# Editing a minibinder against a DUF3806 domain-containing protein

The target is a DUF3806 domain-containing protein from Streptosporangiaceae, or possibly one domain of it.

Target sequence: MIRINIEETTMGAKAQQDPPPSDAETAAHMRDLAELFVEHSRADGYSFDWDPAFIHHLDNYCTEFVAAKPSPEVTHSVILSAGAYLGEMIVRTCGWRWVYCTNEKAAAVESPDGVRGYPHNKVAKRIHEGTTHDLEAFFKYAATGEAPRGSAARVTKPSWWRRLRSRS

Starting binder sequence: MSRREEIELARRLGFVLPGEPSDPPGPFWEYFTDPRAAVRILFLRYRGDSPEVQRIVRRIARRFLPNRDLF

A model of the two together, with the target as the first chain:
Amino acid sequence: MIRINIEETTMGAKAQQDPPPSDAETAAHMRDLAELFVEHSRADGYSFDWDPAFIHHLDNYCTEFVAAKPSPEVTHSVILSAGAYLGEMIVRTCGWRWVYCTNEKAAAVESPDGVRGYPHNKVAKRIHEGTTHDLEAFFKYAATGEAPRGSAARVTKPSWWRRLRSRS
Amino acid sequence: MSRREEIELARRLGFVLPGEPSDPPGPFWEYFTDPRAAVRILFLRYRGDSPEVQRIVRRIARRFLPNRDLF
């Protein structure tokens, strides 16, 4: 049984600060959290896997989760694992990569053109702020450059997406 | 679409374009600044789960706390 000393985190204890993780360490950690989401969600009656067709279930998962009035600890664990799943799907499907953002002190997914997305923050906003935060739209923007109709007056692909697709 | 419109669209969707400052972190960014608290939550949440889930949680714990006394 591994025990965690939760009391080592203290206010003002700079000597306890670890160096930031590398991008490779971040990617390995996020992959593990994404695997956790997939394995655990089966016990909750969801059939998530690594096919991007399952992303459309993620918004409903969050809606049902909020309706169950979860504790703060359970909420935190879902934000970590579901955010990692959303980001890992972008990595696997769209060729983005995990990076550690030192200024934000957070993991992000980064496109080949340097666009960064913060999937844990997006899941957290979905859970705490509601359905205006559309997780499928987040994935689709990374995958295709397209946004839902309500996010723009006209659906157009951004300039970075055209450069990525053209390879000229 | 203008560059300003591209930046605003991306931010609404949760993305930051190259060369632009990130959105300020909300209270949920604290998940990443305290890895001991994050690992504790995972241990508590999944302590009764299947051996496969428990193996994943232990692997995560070793990554967050590689050189710390885990009891």

Every structure here, and every gain, loss or lack of change in binding, is computed rather than measured.

## The loop after the first helix

What happens when the starting binder, our current lead, takes F15S in this loop and I41N in its second helix? It is predicted to bind far more weakly. F15 normally nestles among target W96, V115, R116, G117, F138, Y141 and A142, while binder I41 rests on target H76. Small, polar serine is a poor substitute in such aromatic surroundings, and the variant cannot be placed reliably on the target.

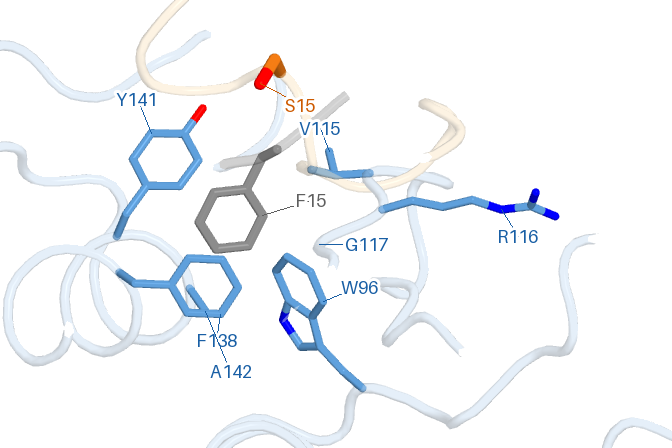
F15S overlaid on the lead's pose near target W96, F138 and Y141, with the old side chain gray, the new one orange and target residues blue. Each close-up shows one of several predicted models, with close polar atoms joined by dashes; the discussion ignores those that don't recur across predictions.

What if I41N is paired with F15I instead? Predicted affinity decreases, though less severely. Isoleucine keeps only target F138 and Y141 from the ring's contacts, and binder N41 hydrogen-bonds to target H76 and S77. Since both trials share I41N, their difference belongs to position 15, where a hydrophobic side chain appears to preserve some of the fit.

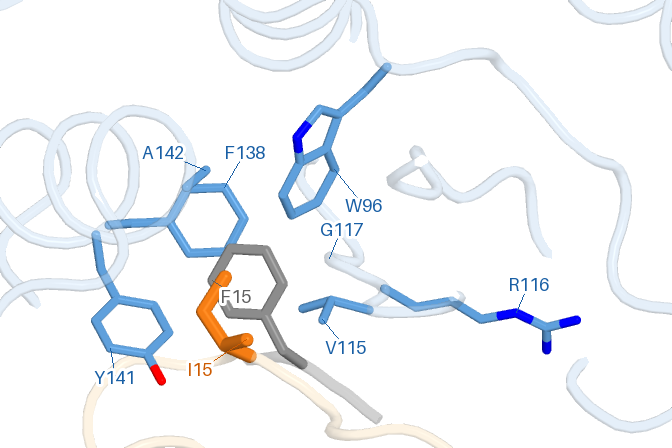
F15I beside target W96, V115, F138 and Y141.

## The first helix and the interface margins

How does the binder respond to A10K in the first helix, F43N in the second and F71I at its end? Predicted binding is reduced. A10 only grazes target Y141, and none of the replacements makes lasting contact. The pose shifts and binder E6 leaves target P158 and S159, but the contacts do not single out a cause.

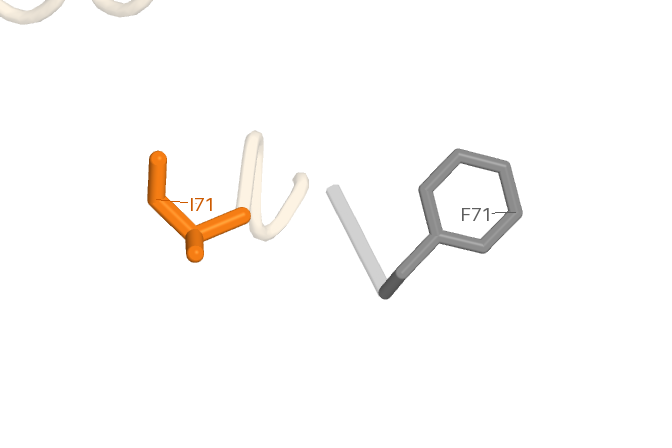
F71I, with the old binder overlaid on the new pose and no target residue close enough to draw.

What about E6W in the first helix, with F43Y? Predicted binding is essentially unchanged. Tryptophan trades glutamate's hydrogen bonds to target S159 for packing against target Y141, T144 and A147, and the pose shifts. Binder position 43 stays out of contact. The S159 bonds therefore look replaceable, and the current lead stays.

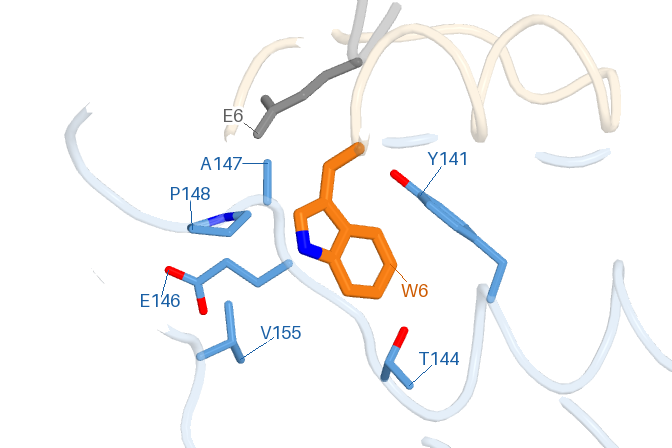
E6W near target Y141, T144 and A147, with the old binder overlaid on the new pose.

Does combining D34Y, in the long loop before the second helix, with I41S make a difference? Predicted affinity holds about level. Neither side chain at binder position 34 engages the target. Serine at 41 merely brushes target E73, H76 and S77, suggesting that isoleucine's packing on H76 contributes little.

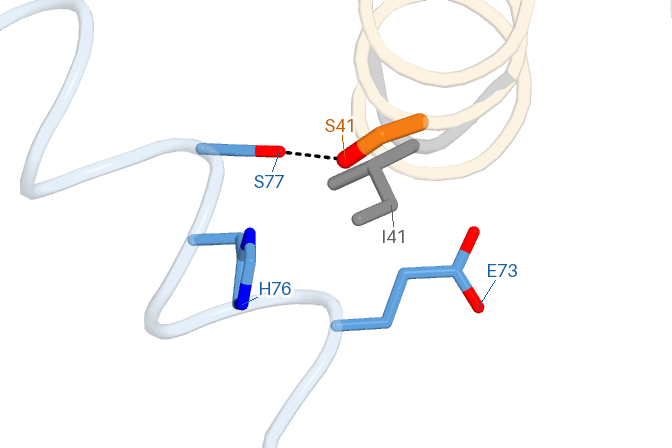
I41S beside target E73, H76 and S77.

What follows from L13F and G14A, where the first helix ends, together with L65A in the tail? The modelled interface deteriorates. Binder F13 keeps leucine's partners and adds target A137, while position 65 remains out of contact. Binder A14 packs against target K122 and F138 but loses glycine's backbone hydrogen bond to target Y118, and binder R12 loses its bond to K122. The added bulk may disturb this turn, although no edit is tested alone.

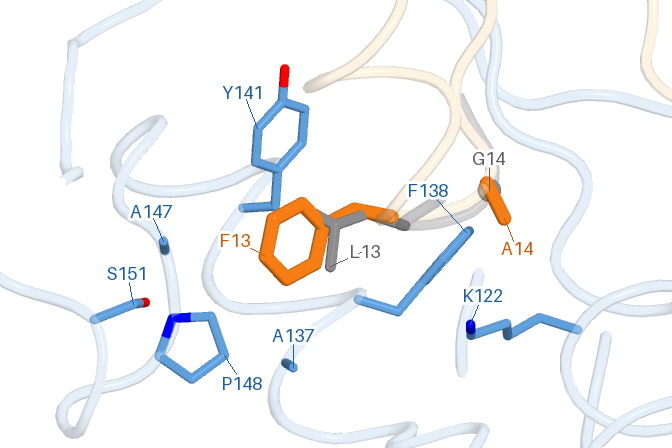
L13F and G14A near target K122, A137, F138 and Y141.

And if F43Y comes with R62H in the third helix? The variant is predicted to bind about as tightly as the current lead. Neither position holds a steady contact before or after. Binder F32 and L42 pick up packing on target L80 and L33, respectively, without evident benefit.

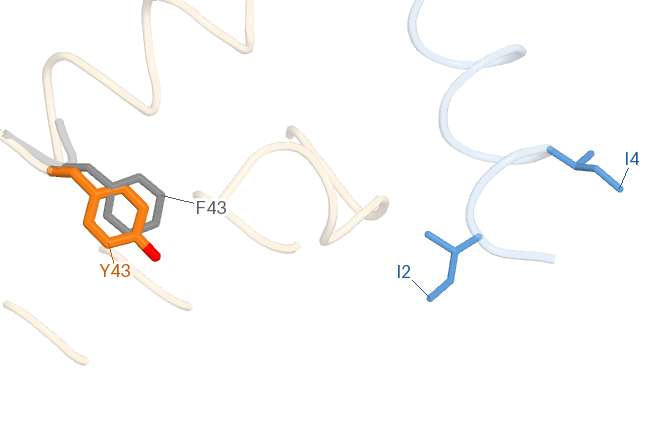
F43Y with target I2 and I4.

## The loops and the second and third helices

What do F32L in the long loop and F64V in the third helix do? They leave predicted affinity much the same. Binder position 32 moves from target A106 to the largely hydrophobic patch of I79, L80 and H120, while the shorter valine at 64 loses target H29. A gain may be offsetting a loss, or both may matter little.

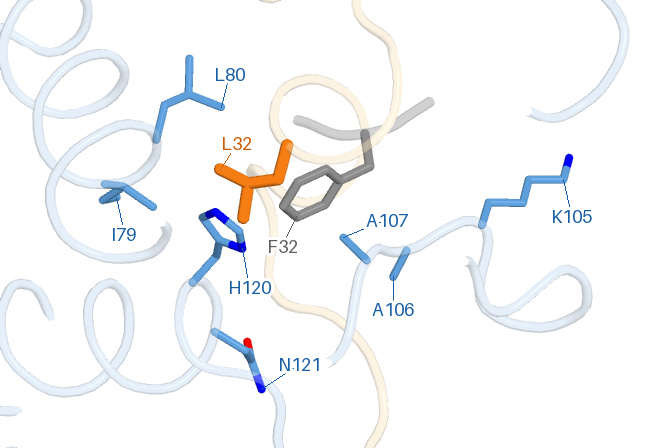
F32L among target I79, L80, A106 and H120.

How about R59V in the third helix and R68F in the tail? The binder is predicted to bind more weakly. R59 forms salt bridges with target D32 and E35, and binder R68 forms one with target D18. Neither replacement can pair with an acid: valine just skims target H29, phenylalanine finds no partner, and the pose shifts. Lost charge pairing is a likely cause, though the two shares cannot be separated.

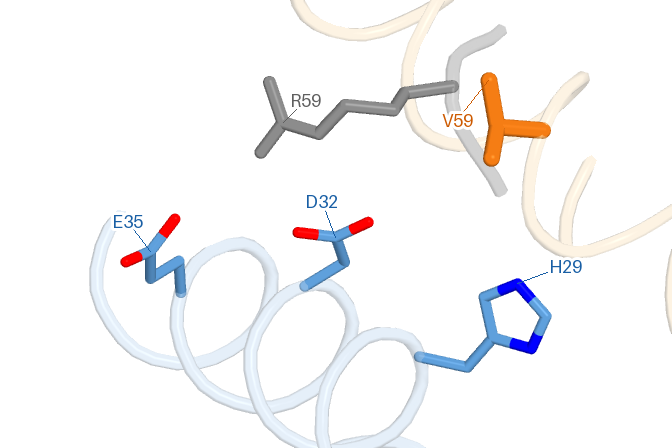
R59V near target H29, D32 and E35.

Where do V16P, in the loop after the first helix, and F71E take us? Predicted affinity decreases. Binder V16 makes a backbone hydrogen bond with target R116. Proline, which lacks an amide hydrogen and restricts the backbone, loses that bond and leans on target Y118 instead. Binder position 71 makes no lasting contact either way, so the broken backbone pairing is the likelier explanation.

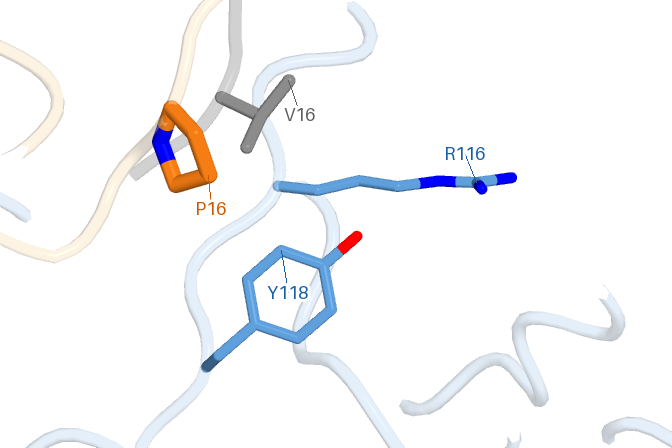
V16P beside target R116 and Y118.

What comes of R45L in the second helix, with F71N? The modelled interface neither improves nor deteriorates appreciably. Leucine preserves arginine's packing on target V74 but gives up its hydrogen bond to target H40, and binder N71 stays clear of the target. That hydrogen bond seems dispensable.

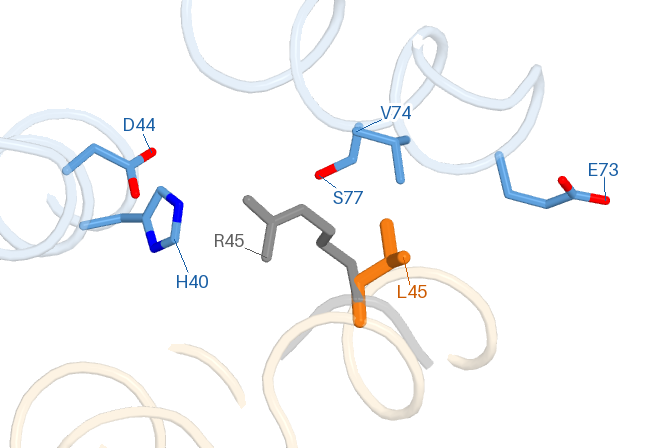
R45L near target H40, V74 and S77.

How does the design fare with A10L, F15E and the long-loop edit W29Q? Predicted binding is sharply reduced. No dependable pose emerges. The edits remove both the F15 ring and the tryptophan that lies against target A106 and N121, and enlarge a residue next to target Y141. Burying glutamate in the pocket would be costly, which fits the earlier F15 variants, but the other edits may contribute.

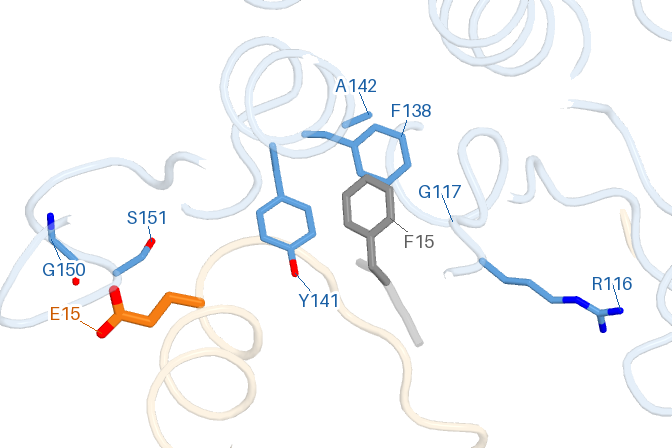
F15E overlaid on the lead's pose near target R116, F138, Y141 and A142.

What is the effect of R63L in the third helix, with F71S? Predicted binding barely changes. Binder R63 pairs with target D32 but also sits near the like charge of target R31. Leucine removes attraction and repulsion together and packs on target A28 and H29, plausibly an even trade. Binder S71 only grazes target I2.

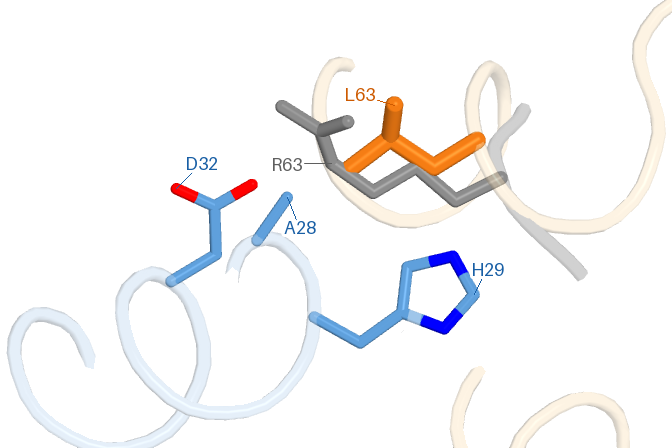
R63L beside target A28, H29 and D32.

What if the long loop takes F28I and the second helix Y46F? Predicted affinity increases, and this variant becomes the current lead. Binder position 28 moves from target A124 and H128 to A106, while F46 keeps tyrosine's packing on target L36 and H40 without the hydroxyl. The pose shifts, bringing binder Y31 onto target L33 and binder F32 onto target T26. This reseating of the loop's aromatic rings may explain the gain, but neither edit can claim it alone.

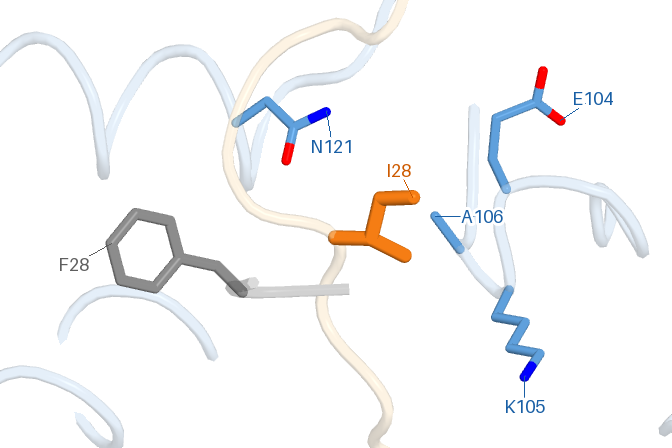
F28I near target K105, A106 and N121, with the old binder overlaid on the new pose.

From this lead, what do the loop edits S22M and I28K do alongside R45L? The variant is predicted to bind more weakly. Methionine exchanges serine's hydrogen bond to target E104 for packing on target Y118, lysine loses target A106, and leucine retains only target V74. The pose shifts and binder Y31 leaves target H29. Because R45L was tolerated on the earlier lead, suspicion falls mainly on the loop edits.

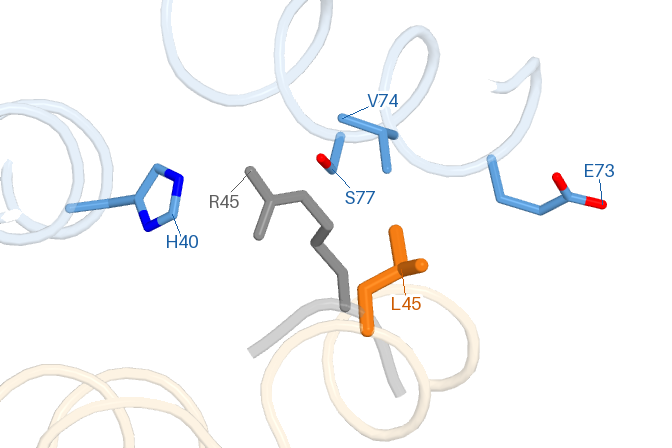
R45L among target H40, E73, V74 and S77.

## Contacts along the three helices

What happens with E6S and D34N? The modelled interface improves, and both edits pass into the current lead. Binder S6 gives up glutamate's hydrogen bonds to target S159, position 34 still makes no steady contact, and binder I41 gains packing on target S77. These changes explain little. Removing negative charge might help against the target's acidic patches, but that is conjecture.

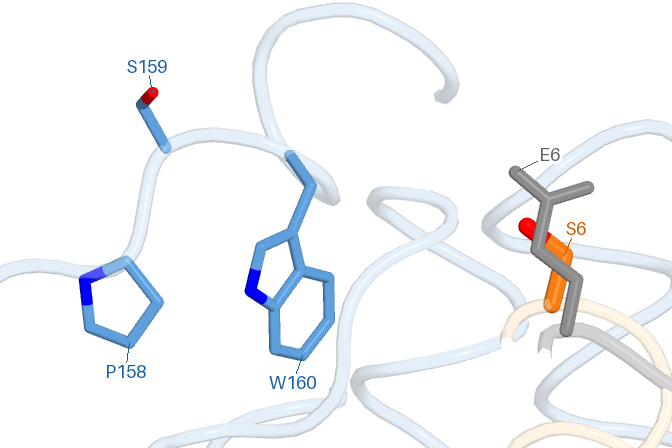
E6S near target P158, S159 and W160.

How does this lead take I56A in the third helix, with R68K? Predicted affinity decreases steeply. Binder I56 packs on target E35, L36 and E39, whereas alanine scarcely reaches E39. Binder Y31 also loses target H29 and M30. Position 68 has no steady partner in this lead or the variant, and it keeps its charge, so the gap left at 56 is the probable cause.

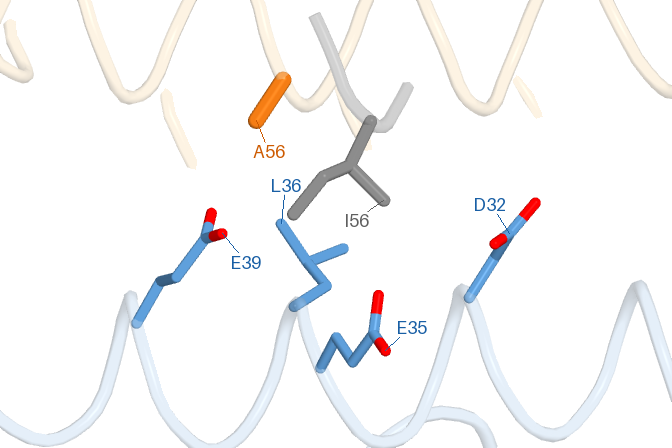
I56A facing target E35, L36 and E39.

What about R45A, D49K and E52R, running from the second helix into the third? The binder is predicted to bind more tightly, and all three edits are kept. Binder A45 still packs on target V74, though arginine's hydrogen bonds to target H40 and S77 are gone, and binder L42 and F46 now contact S77. Lysine at 49 loses aspartate's bond to H40. At 52, a glutamate that grazes target E39 becomes an arginine that forms a salt bridge with it. Both charge matching and closer packing could contribute, and no trial separates them.

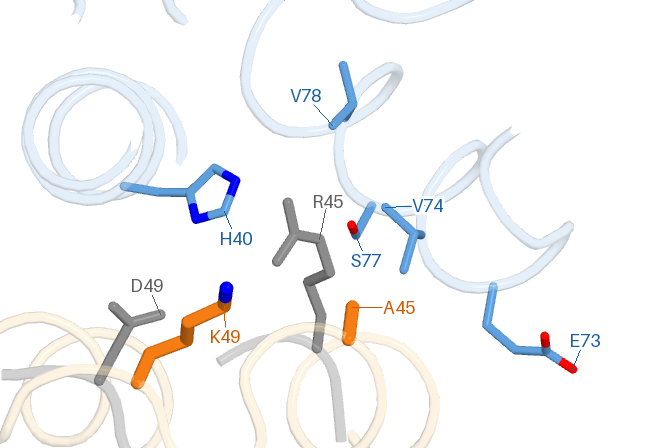
R45A and D49K near target H40, V74 and S77.

## The interface as a whole

The best design carries E6S, F28I, D34N, R45A, Y46F, D49K and E52R. It is predicted to bind far more tightly than the starting binder, with a confidently modelled interface.

Final binder sequence: MSRRESIELARRLGFVLPGEPSDPPGPIWEYFTNPRAAVRILFLAFRGKSPRVQRIVRRIARRFLPNRDLF

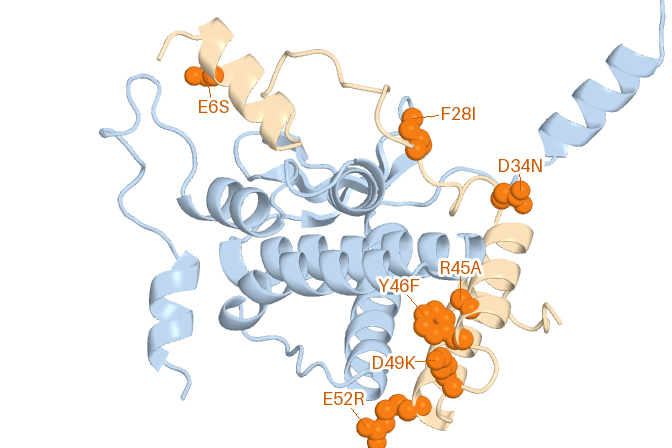
The final complex, with the target pale blue, the binder pale orange and side chains that differ from the start shown as orange spheres.

What does this target want from a binder? The predictions favor phenylalanine at binder position 15, filling the pocket lined by target W96, F138 and Y141. On either side, they favor keeping G14 and V16, whose backbones bond to target Y118 and R116. In the long loop, the best design sets aromatic W29 against target I79 and H120, and Y31 and F32 against the target helix bearing H29 and M30, with isoleucine at 28 and S22 bonded to target E104.

Along the binder's helices, the predictions favor hydrophobic packing on target L33 and L36 from L42, F46, V57, I60 and probably above all I56. Beside that strip, they favor positive side chains at binder positions 52 and 59, facing target E39, D32 and E35. Position 45 can be small, and positions 6, 34, 41 and 63 accept some variation.

The changes to avoid, each seen only alongside other edits, are a smaller or polar residue at binder position 15, added bulk at 13 and 14, proline at 16, lysine at 28, alanine at 56 and loss of the positive charge at 59.